User: The target is a ribbon-helix-helix domain-containing protein from Pseudomonadota, possibly just one domain of it: MTDISSIYHPPVKRSVEIAGHKTSISLEPLFWDWLRKVAEEEGIPINALVARIDVERIGADNPPGLAGAIRQWLAARALGRHGG

The starting binder is a nanobody: QVQLQESGGGLVQAGGSLRLSCTTSGLTSNSAYMSWFRQAPGEEREFVGAIDVSSGFTDYADSVKGRFTISRDNAKNTFYLQMNSLKTEDTAVYYCAALVPVPGDPDEYELYWGQGTQVTVSS

Computed backbone of the complex, before any changes:
């Protein structure tokens, strides 16, 4: 049975530690699951992956918020557009 | 104010080694995420590697794993990028960056960049 409601869910807030500092991130469960899987594929903890994304985000011409950057980063990677 | 200055760039033959330094000033806490990026002509800036100062955890791009190593000297706030087995594809301007938590704001970070140092790997 395909349950379309399983992909639509309000964001869930979780803390991620970067540079000894806890950062709150609100992401939908689909994106939390996706982020976790990519971190596993890259062999690093989620907080290391988020830190990398945060540096890239802030260095962009028009930085989005961190949650938005994570979604964009995941999508760009899946589309083969990651890292130029 | 946090300021970063890269040094140690230059011309090196393929297969050679080079060590870049990132000297920091104004960094008053050990709570930073220090990273290296590079940009080749006509390319976008790409992640090379990083160290989370608080945990000591290091992270590297796949293209440099096993060849590049990041280390630090906490006493002098100097971070190093040891580059071994260099390839012509490693030719780029290398930048260090510091992601620093904003004091008193749990969700804010500031990002500081150095001015870059040129690394040229000749065949």

Where do they meet?

Reply: Nothing here is measured: the structures and the effect of every edit all come from computer prediction. Numbering runs sequentially along each chain, without an antibody scheme.

The site combines a target strand region, around I18 to S24, with a helical face carrying A48, A51, R52, D54, V55 and I58. The binder's Y33, F37, L99 and L111 gather around target V55, its CDR3 runs along the strand, and its D59 forms a salt bridge with target R52.

User: What does F57I do in the binder's CDR2?

Reply: This mutant is predicted to bind more tightly and becomes the working design. The phenylalanine lies against target I44, P45 and A48, while isoleucine keeps only P45. Elsewhere, binder Y33 and K65 gain hydrogen bonds to the backbone of target R52 and E42, respectively. A smaller hydrophobic side chain may let the surrounding surfaces settle together.

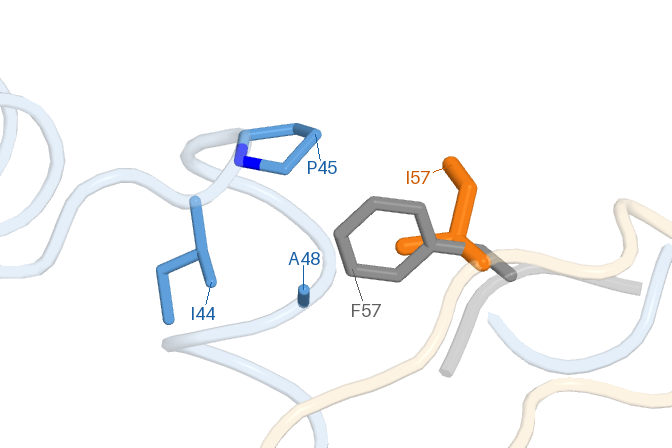
F57I beside target I44, P45 and A48, with the old side chain gray, the new one orange and target residues blue. Each close-up shows one of several predicted models, with close polar atoms joined by dashes; the text goes by what most predictions agree on, which may be fewer bonds.

User: What about adding S31D in CDR1 and Y109R in CDR3?

Reply: The pair is expected to enhance affinity, so both edits join the working design. Serine only grazes target A19, whereas D31 rests against target H21 and hydrogen-bonds to it. R109 gives up the tyrosine's hydrogen bonds to the strand but still lies along target I18 and T23, and it forms a salt bridge with target D54, despite the positive target R57 nearby. Either new polar contact could account for the gain.

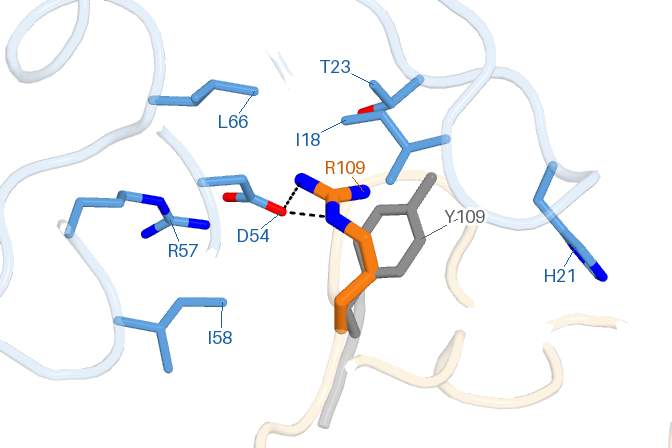
Y109R among target I18, H21, T23, D54 and R57.

User: And Y33I in CDR1 with L99I in CDR3?

Reply: That is a far poorer predicted binder, and it is dropped. I33 keeps the tyrosine's contacts with target A51 and V55 and adds I18 and A19, while I99 trades target D54 for I58. However, binder L111 loses target V55, binder D59 loses target I44, and binder D107 loses its hydrogen bond to target T23. Two side chains branched near the backbone may fit poorly together here.

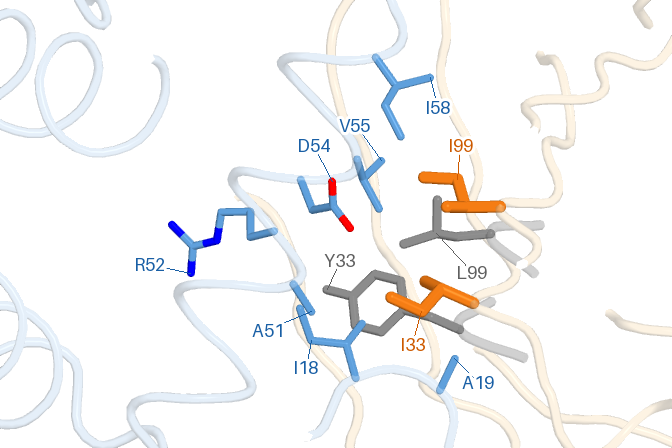
Y33I and L99I near target I18, A19, A51, D54, V55 and I58.

User: How does S55N in CDR2 fare?

Reply: Predicted affinity is essentially unchanged, and the serine stays. Neither side chain holds a lasting contact with the target, which probably explains the indifference, although neighbouring binder S54 picks up target A19.

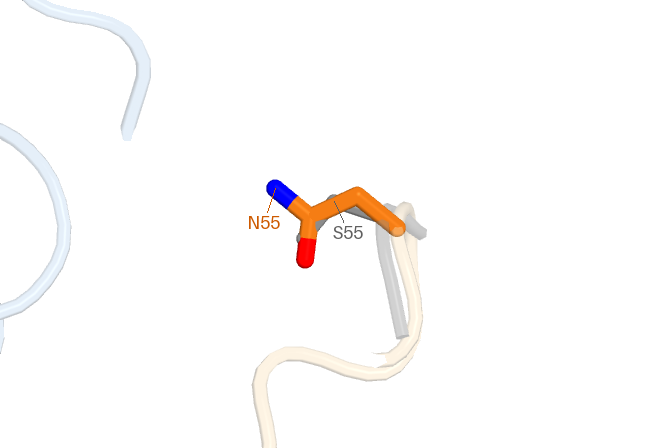
S55N, with no target residue close enough to be drawn.

User: Suppose L99I is paired with T58N in CDR2?

Reply: This mutant is expected to bind about as well as the working design, which is retained. Binder position 58 just brushes target I44 either way. I99 keeps target V55 but loses D54, and the contacts of binder R109 with target T23 and binder L111 with target V55 also lapse. L99I therefore seems tolerable while Y33 is present.

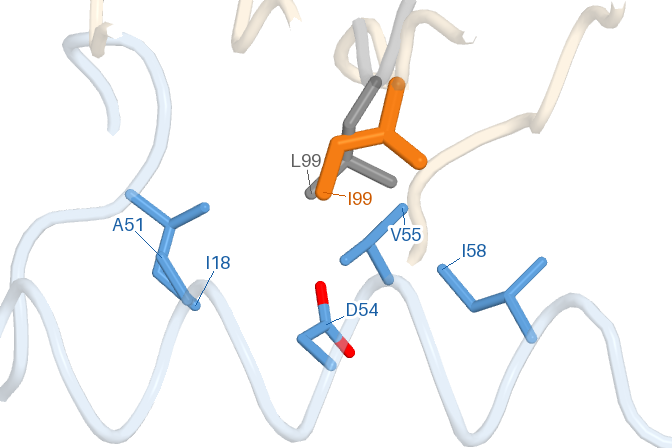
L99I near target A51, D54, V55 and I58.

User: What happens with Y33D and L99P?

Reply: They are expected to reduce affinity greatly and are not kept. No reliable binding arrangement emerges, so new contacts cannot be read. The original residues both cover target V55. Aspartate would bring a charge to that hydrophobic patch, and proline could distort the base of CDR3.

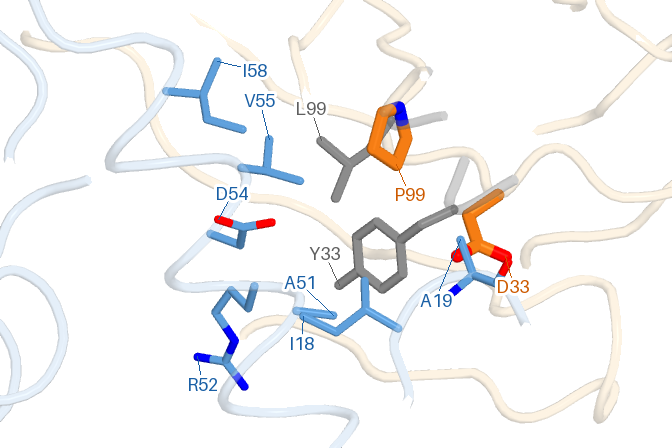
L99P and Y33D laid onto the earlier design's pose, near target A51, R52, D54 and V55.

User: How about A32D in CDR1 with I57V?

Reply: The mutant is predicted to bind much more weakly and is set aside. Locally little changes: D32 skims target A19 as alanine does, and V57 still meets target P45. Yet the binder sits differently, and its D107 loses the hydrogen bond to target T23. The contacts do not reveal which edit is responsible.

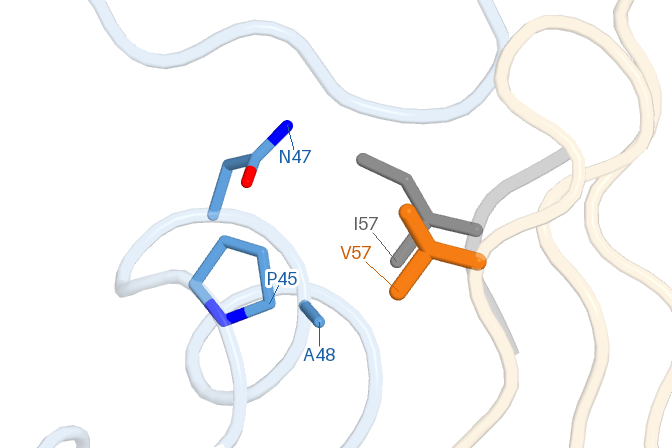
I57V beside target P45, N47 and A48.

User: What does L111V in CDR3 do alone?

Reply: It makes a much poorer predicted binder, so leucine stays. Leucine spans target V55 and I58, but the shorter valine reaches only I58. The binder moves, its D52 and S54 lose hydrogen bonds to the backbone of target A19 and G20, and its E44 comes near the similarly charged target D61. Leucine's reach appears to hold the whole interface in register.

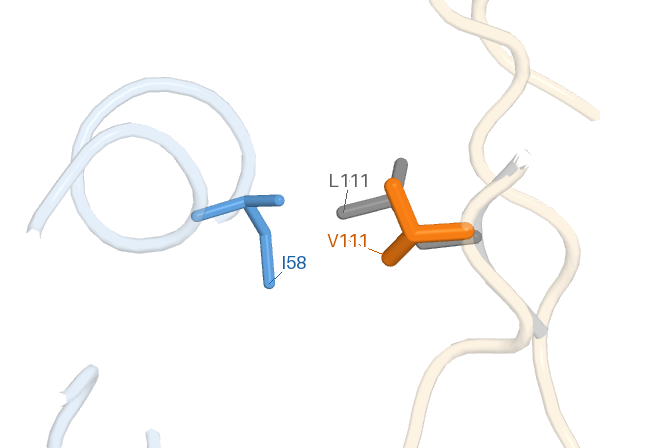
L111V beside target I58, with the old binder laid onto the new pose.

User: And L111V together with P106Q, also in CDR3?

Reply: Binding is again predicted to be far weaker, and neither edit is kept. Proline has only glancing contact with target K22 and T23, while glutamine lies against T23 and S24 and hydrogen-bonds to the S24 backbone. But V111 again misses target V55, the binder moves, and the same CDR2 hydrogen bonds disappear. The added strand contacts do not seem to offset the shortened side chain.

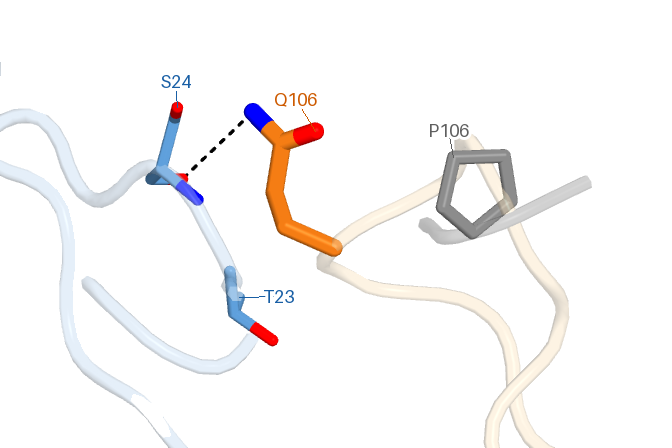
P106Q beside target T23 and S24, with the old binder laid onto the new pose.

User: What if Y33I comes with L99A?

Reply: Expected affinity hardly moves, and the working design stands. I33 contacts target I18, A19, A51 and V55, while A99 retreats to the edge of V55. CDR3 contacts reshuffle, with binder E108 gaining a salt bridge to target R57. Since Y33I fares so much worse with L99I, the two positions look coupled, with alanine perhaps leaving room for I33.

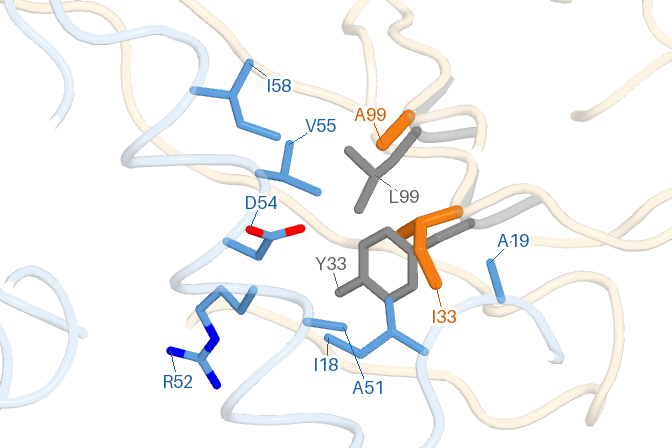
Y33I and L99A near target I18, A19, A51, D54 and V55.

User: What is the effect of D31N with R109V?

Reply: A large reduction in affinity is expected, so both are discarded. N31 loses the hydrogen bond to target H21 and only skirts A19 and G20. V109 cannot form the salt bridge with target D54 and no longer lies along I18 and T23. Both positions largely disengage, so their shares of the loss cannot be separated.

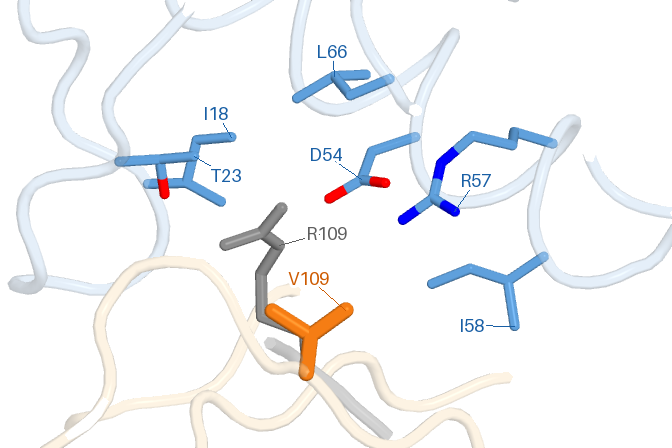
R109V among target I18, T23, D54, R57 and I58.

User: And A32V with E108R in CDR3?

Reply: This is a better predicted binder, and it becomes the working design. The contacts do not explain why. Binder position 32 still only grazes target A19, position 108 has no persistent partner before or after, and binder D107 even loses a hydrogen bond to the target S24 backbone. An effect on loop shape or overall charge is possible.

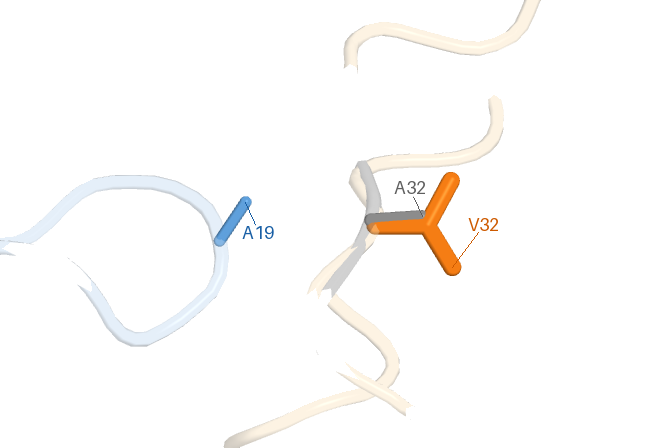
A32V beside target A19.

User: What does Y33Q do to that design?

Reply: It is predicted to bind far more weakly, and tyrosine stays. The ring covers target A51 and V55, and the residue hydrogen-bonds to the backbone of target R52. With glutamine the binder cannot be placed with confidence, suggesting that a flexible polar side chain cannot replace that broad surface.

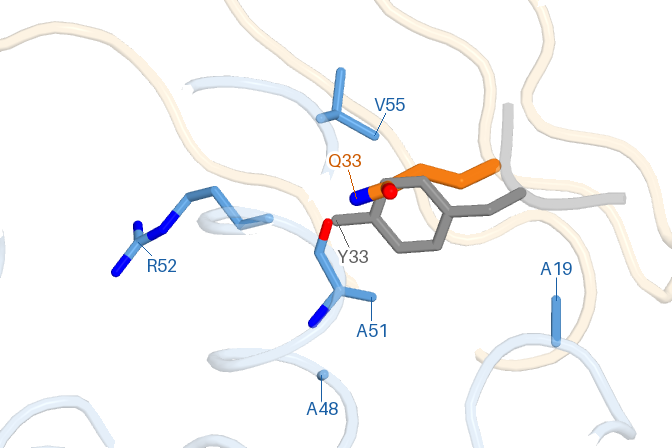
Y33Q near target A19, A48, A51, R52 and V55.

User: How do I57D and L99Y perform together?

Reply: They are expected to reduce affinity and are not adopted. D57 still touches target P45, placing a charge against a nonpolar ring. Y99 adds target I18 and I58 and a hydrogen bond to D54, but binder P106, D107 and R109 all lose contacts with target T23. The aspartate may be costly, or the tyrosine's bulk may displace CDR3.

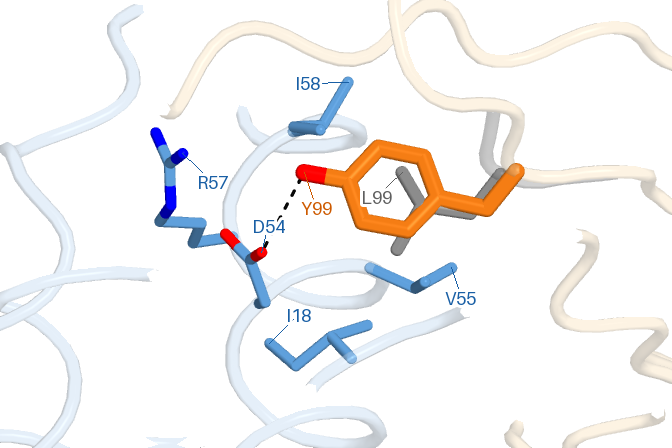
L99Y among target I18, D54, V55, R57 and I58.

User: What about Y33A?

Reply: Alanine gives a far poorer predicted binder and is not kept. The complex has no dependable arrangement. Removing the ring presumably leaves a gap over target A51 and V55 and forfeits the hydrogen bond to the R52 backbone.

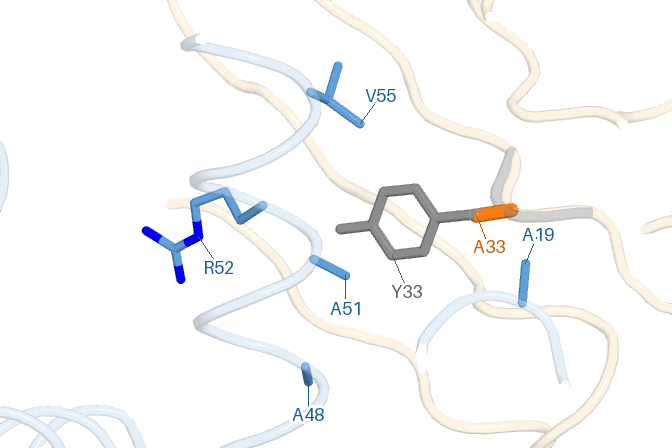
Y33A laid onto the earlier design's pose, near target A48, A51, R52 and V55.

User: And Y33L with R109V?

Reply: Much weaker binding is predicted, leaving the working design as it is. The binder's placement is too uncertain to read contacts. Leucine is hydrophobic but has no hydroxyl to offer the target R52 backbone, and valine cannot pair with target D54. Either loss could matter.

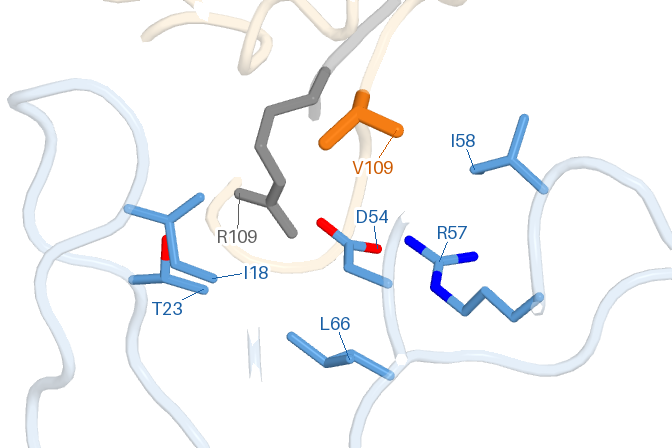
R109V near target I18, T23, D54 and R57.

User: What does L99F do alone?

Reply: It is expected to reduce affinity sharply, so leucine remains. Leucine fits against target D54 and V55, whereas phenylalanine yields no trustworthy complex. A rigid ring may crowd this spot. Tyrosine is accommodated in the I57D mutant, perhaps through its hydrogen bond to D54, so size alone is unlikely to be the explanation.

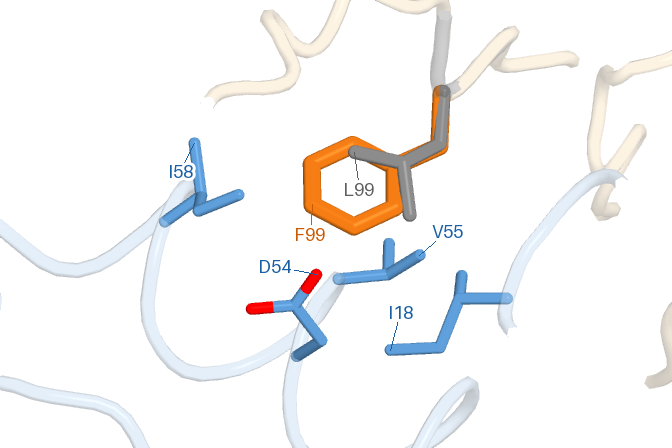
L99F laid onto the earlier design's pose, near target I18, D54, V55 and I58.

User: How about S35T in CDR1 with L99E?

Reply: This mutant is predicted to bind much more weakly and is dropped. It has no well-defined position on the target. Glutamate would put a negative charge beside target D54 and the nonpolar V55. Binder S35 lies at the fringe of V55, where threonine's extra methyl group might also interfere.

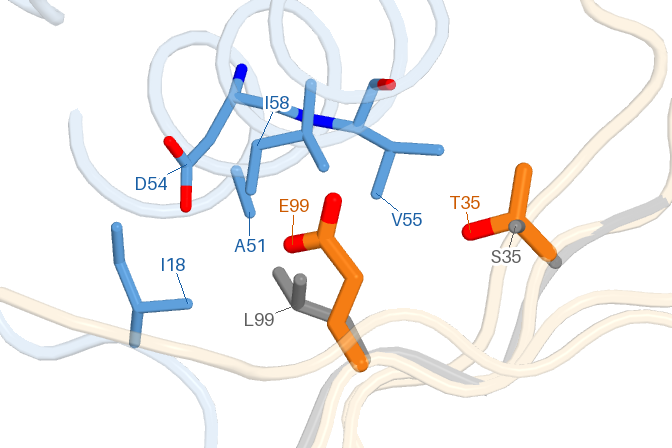
L99E and S35T laid onto the earlier design's pose, near target A51, D54, V55 and I58.

User: And S35D with R109K?

Reply: That is a much poorer predicted binder, again without a reliable arrangement, and it is not carried forward. Aspartate could bury a charge near target V55. Lysine keeps the positive charge but may not reproduce arginine's fit against target I18, T23 and D54. Neither edit can be blamed alone.

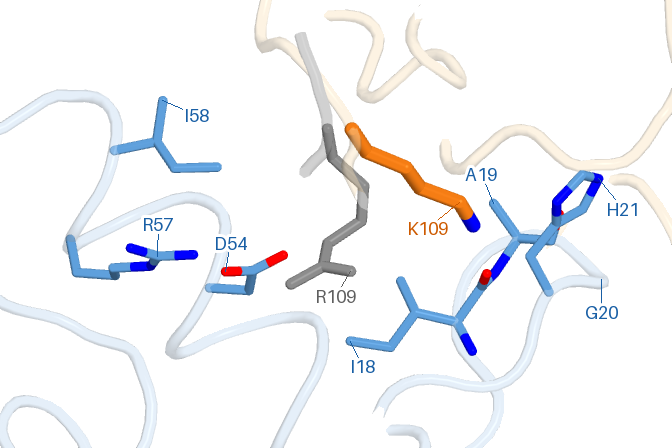
R109K laid onto the earlier design's pose, near target I18, H21, D54 and R57.

User: Which design is best overall?

Reply: The one carrying S31D, A32V, F57I, E108R and Y109R, which has a confidently modelled interface and is predicted to bind far more tightly than the start: QVQLQESGGGLVQAGGSLRLSCTTSGLTSNDVYMSWFRQAPGEEREFVGAIDVSSGITDYADSVKGRFTISRDNAKNTFYLQMNSLKTEDTAVYYCAALVPVPGDPDRRELYWGQGTQVTVSS

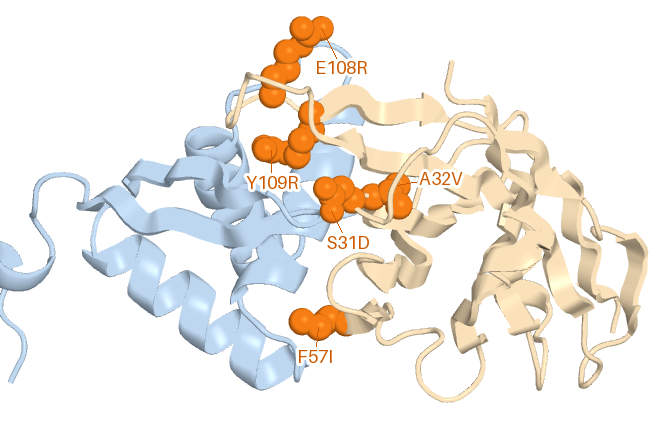
The whole final complex, with the target pale blue, the binder pale orange and side chains that differ from the start as orange spheres.

User: So what does this target want from a binder?

Reply: The predictions favor a closely fitted hydrophobic cover over target A51, V55 and I58, supplied by binder Y33, F37, L99 and L111. Position 111 needs leucine's reach. Positions 33 and 99 are best considered together: tyrosine with leucine works well, and isoleucine with alanine is comparable.

Around that core, they favor isoleucine at binder 57 against target P45, and polar partners: binder D31 for target H21, R109 for target D54, and D59 for target R52. Hydrogen bonds from binder D52 and S54 to the target A19 and G20 backbone, and from CDR3 to target T23, are worth preserving. Binder V32 and R108 are favored as a pair, for unclear reasons.

They disfavor shortening L111, replacing Y33 alone with a small or polar residue, and putting phenylalanine at 99. Mutants with acidic residues at binder 32, 33, 35, 57 or 99, or without R109, also fare poorly, though each carries a second edit. Extra contacts at one position are no guarantee of a predicted gain, especially when neighbours lose theirs.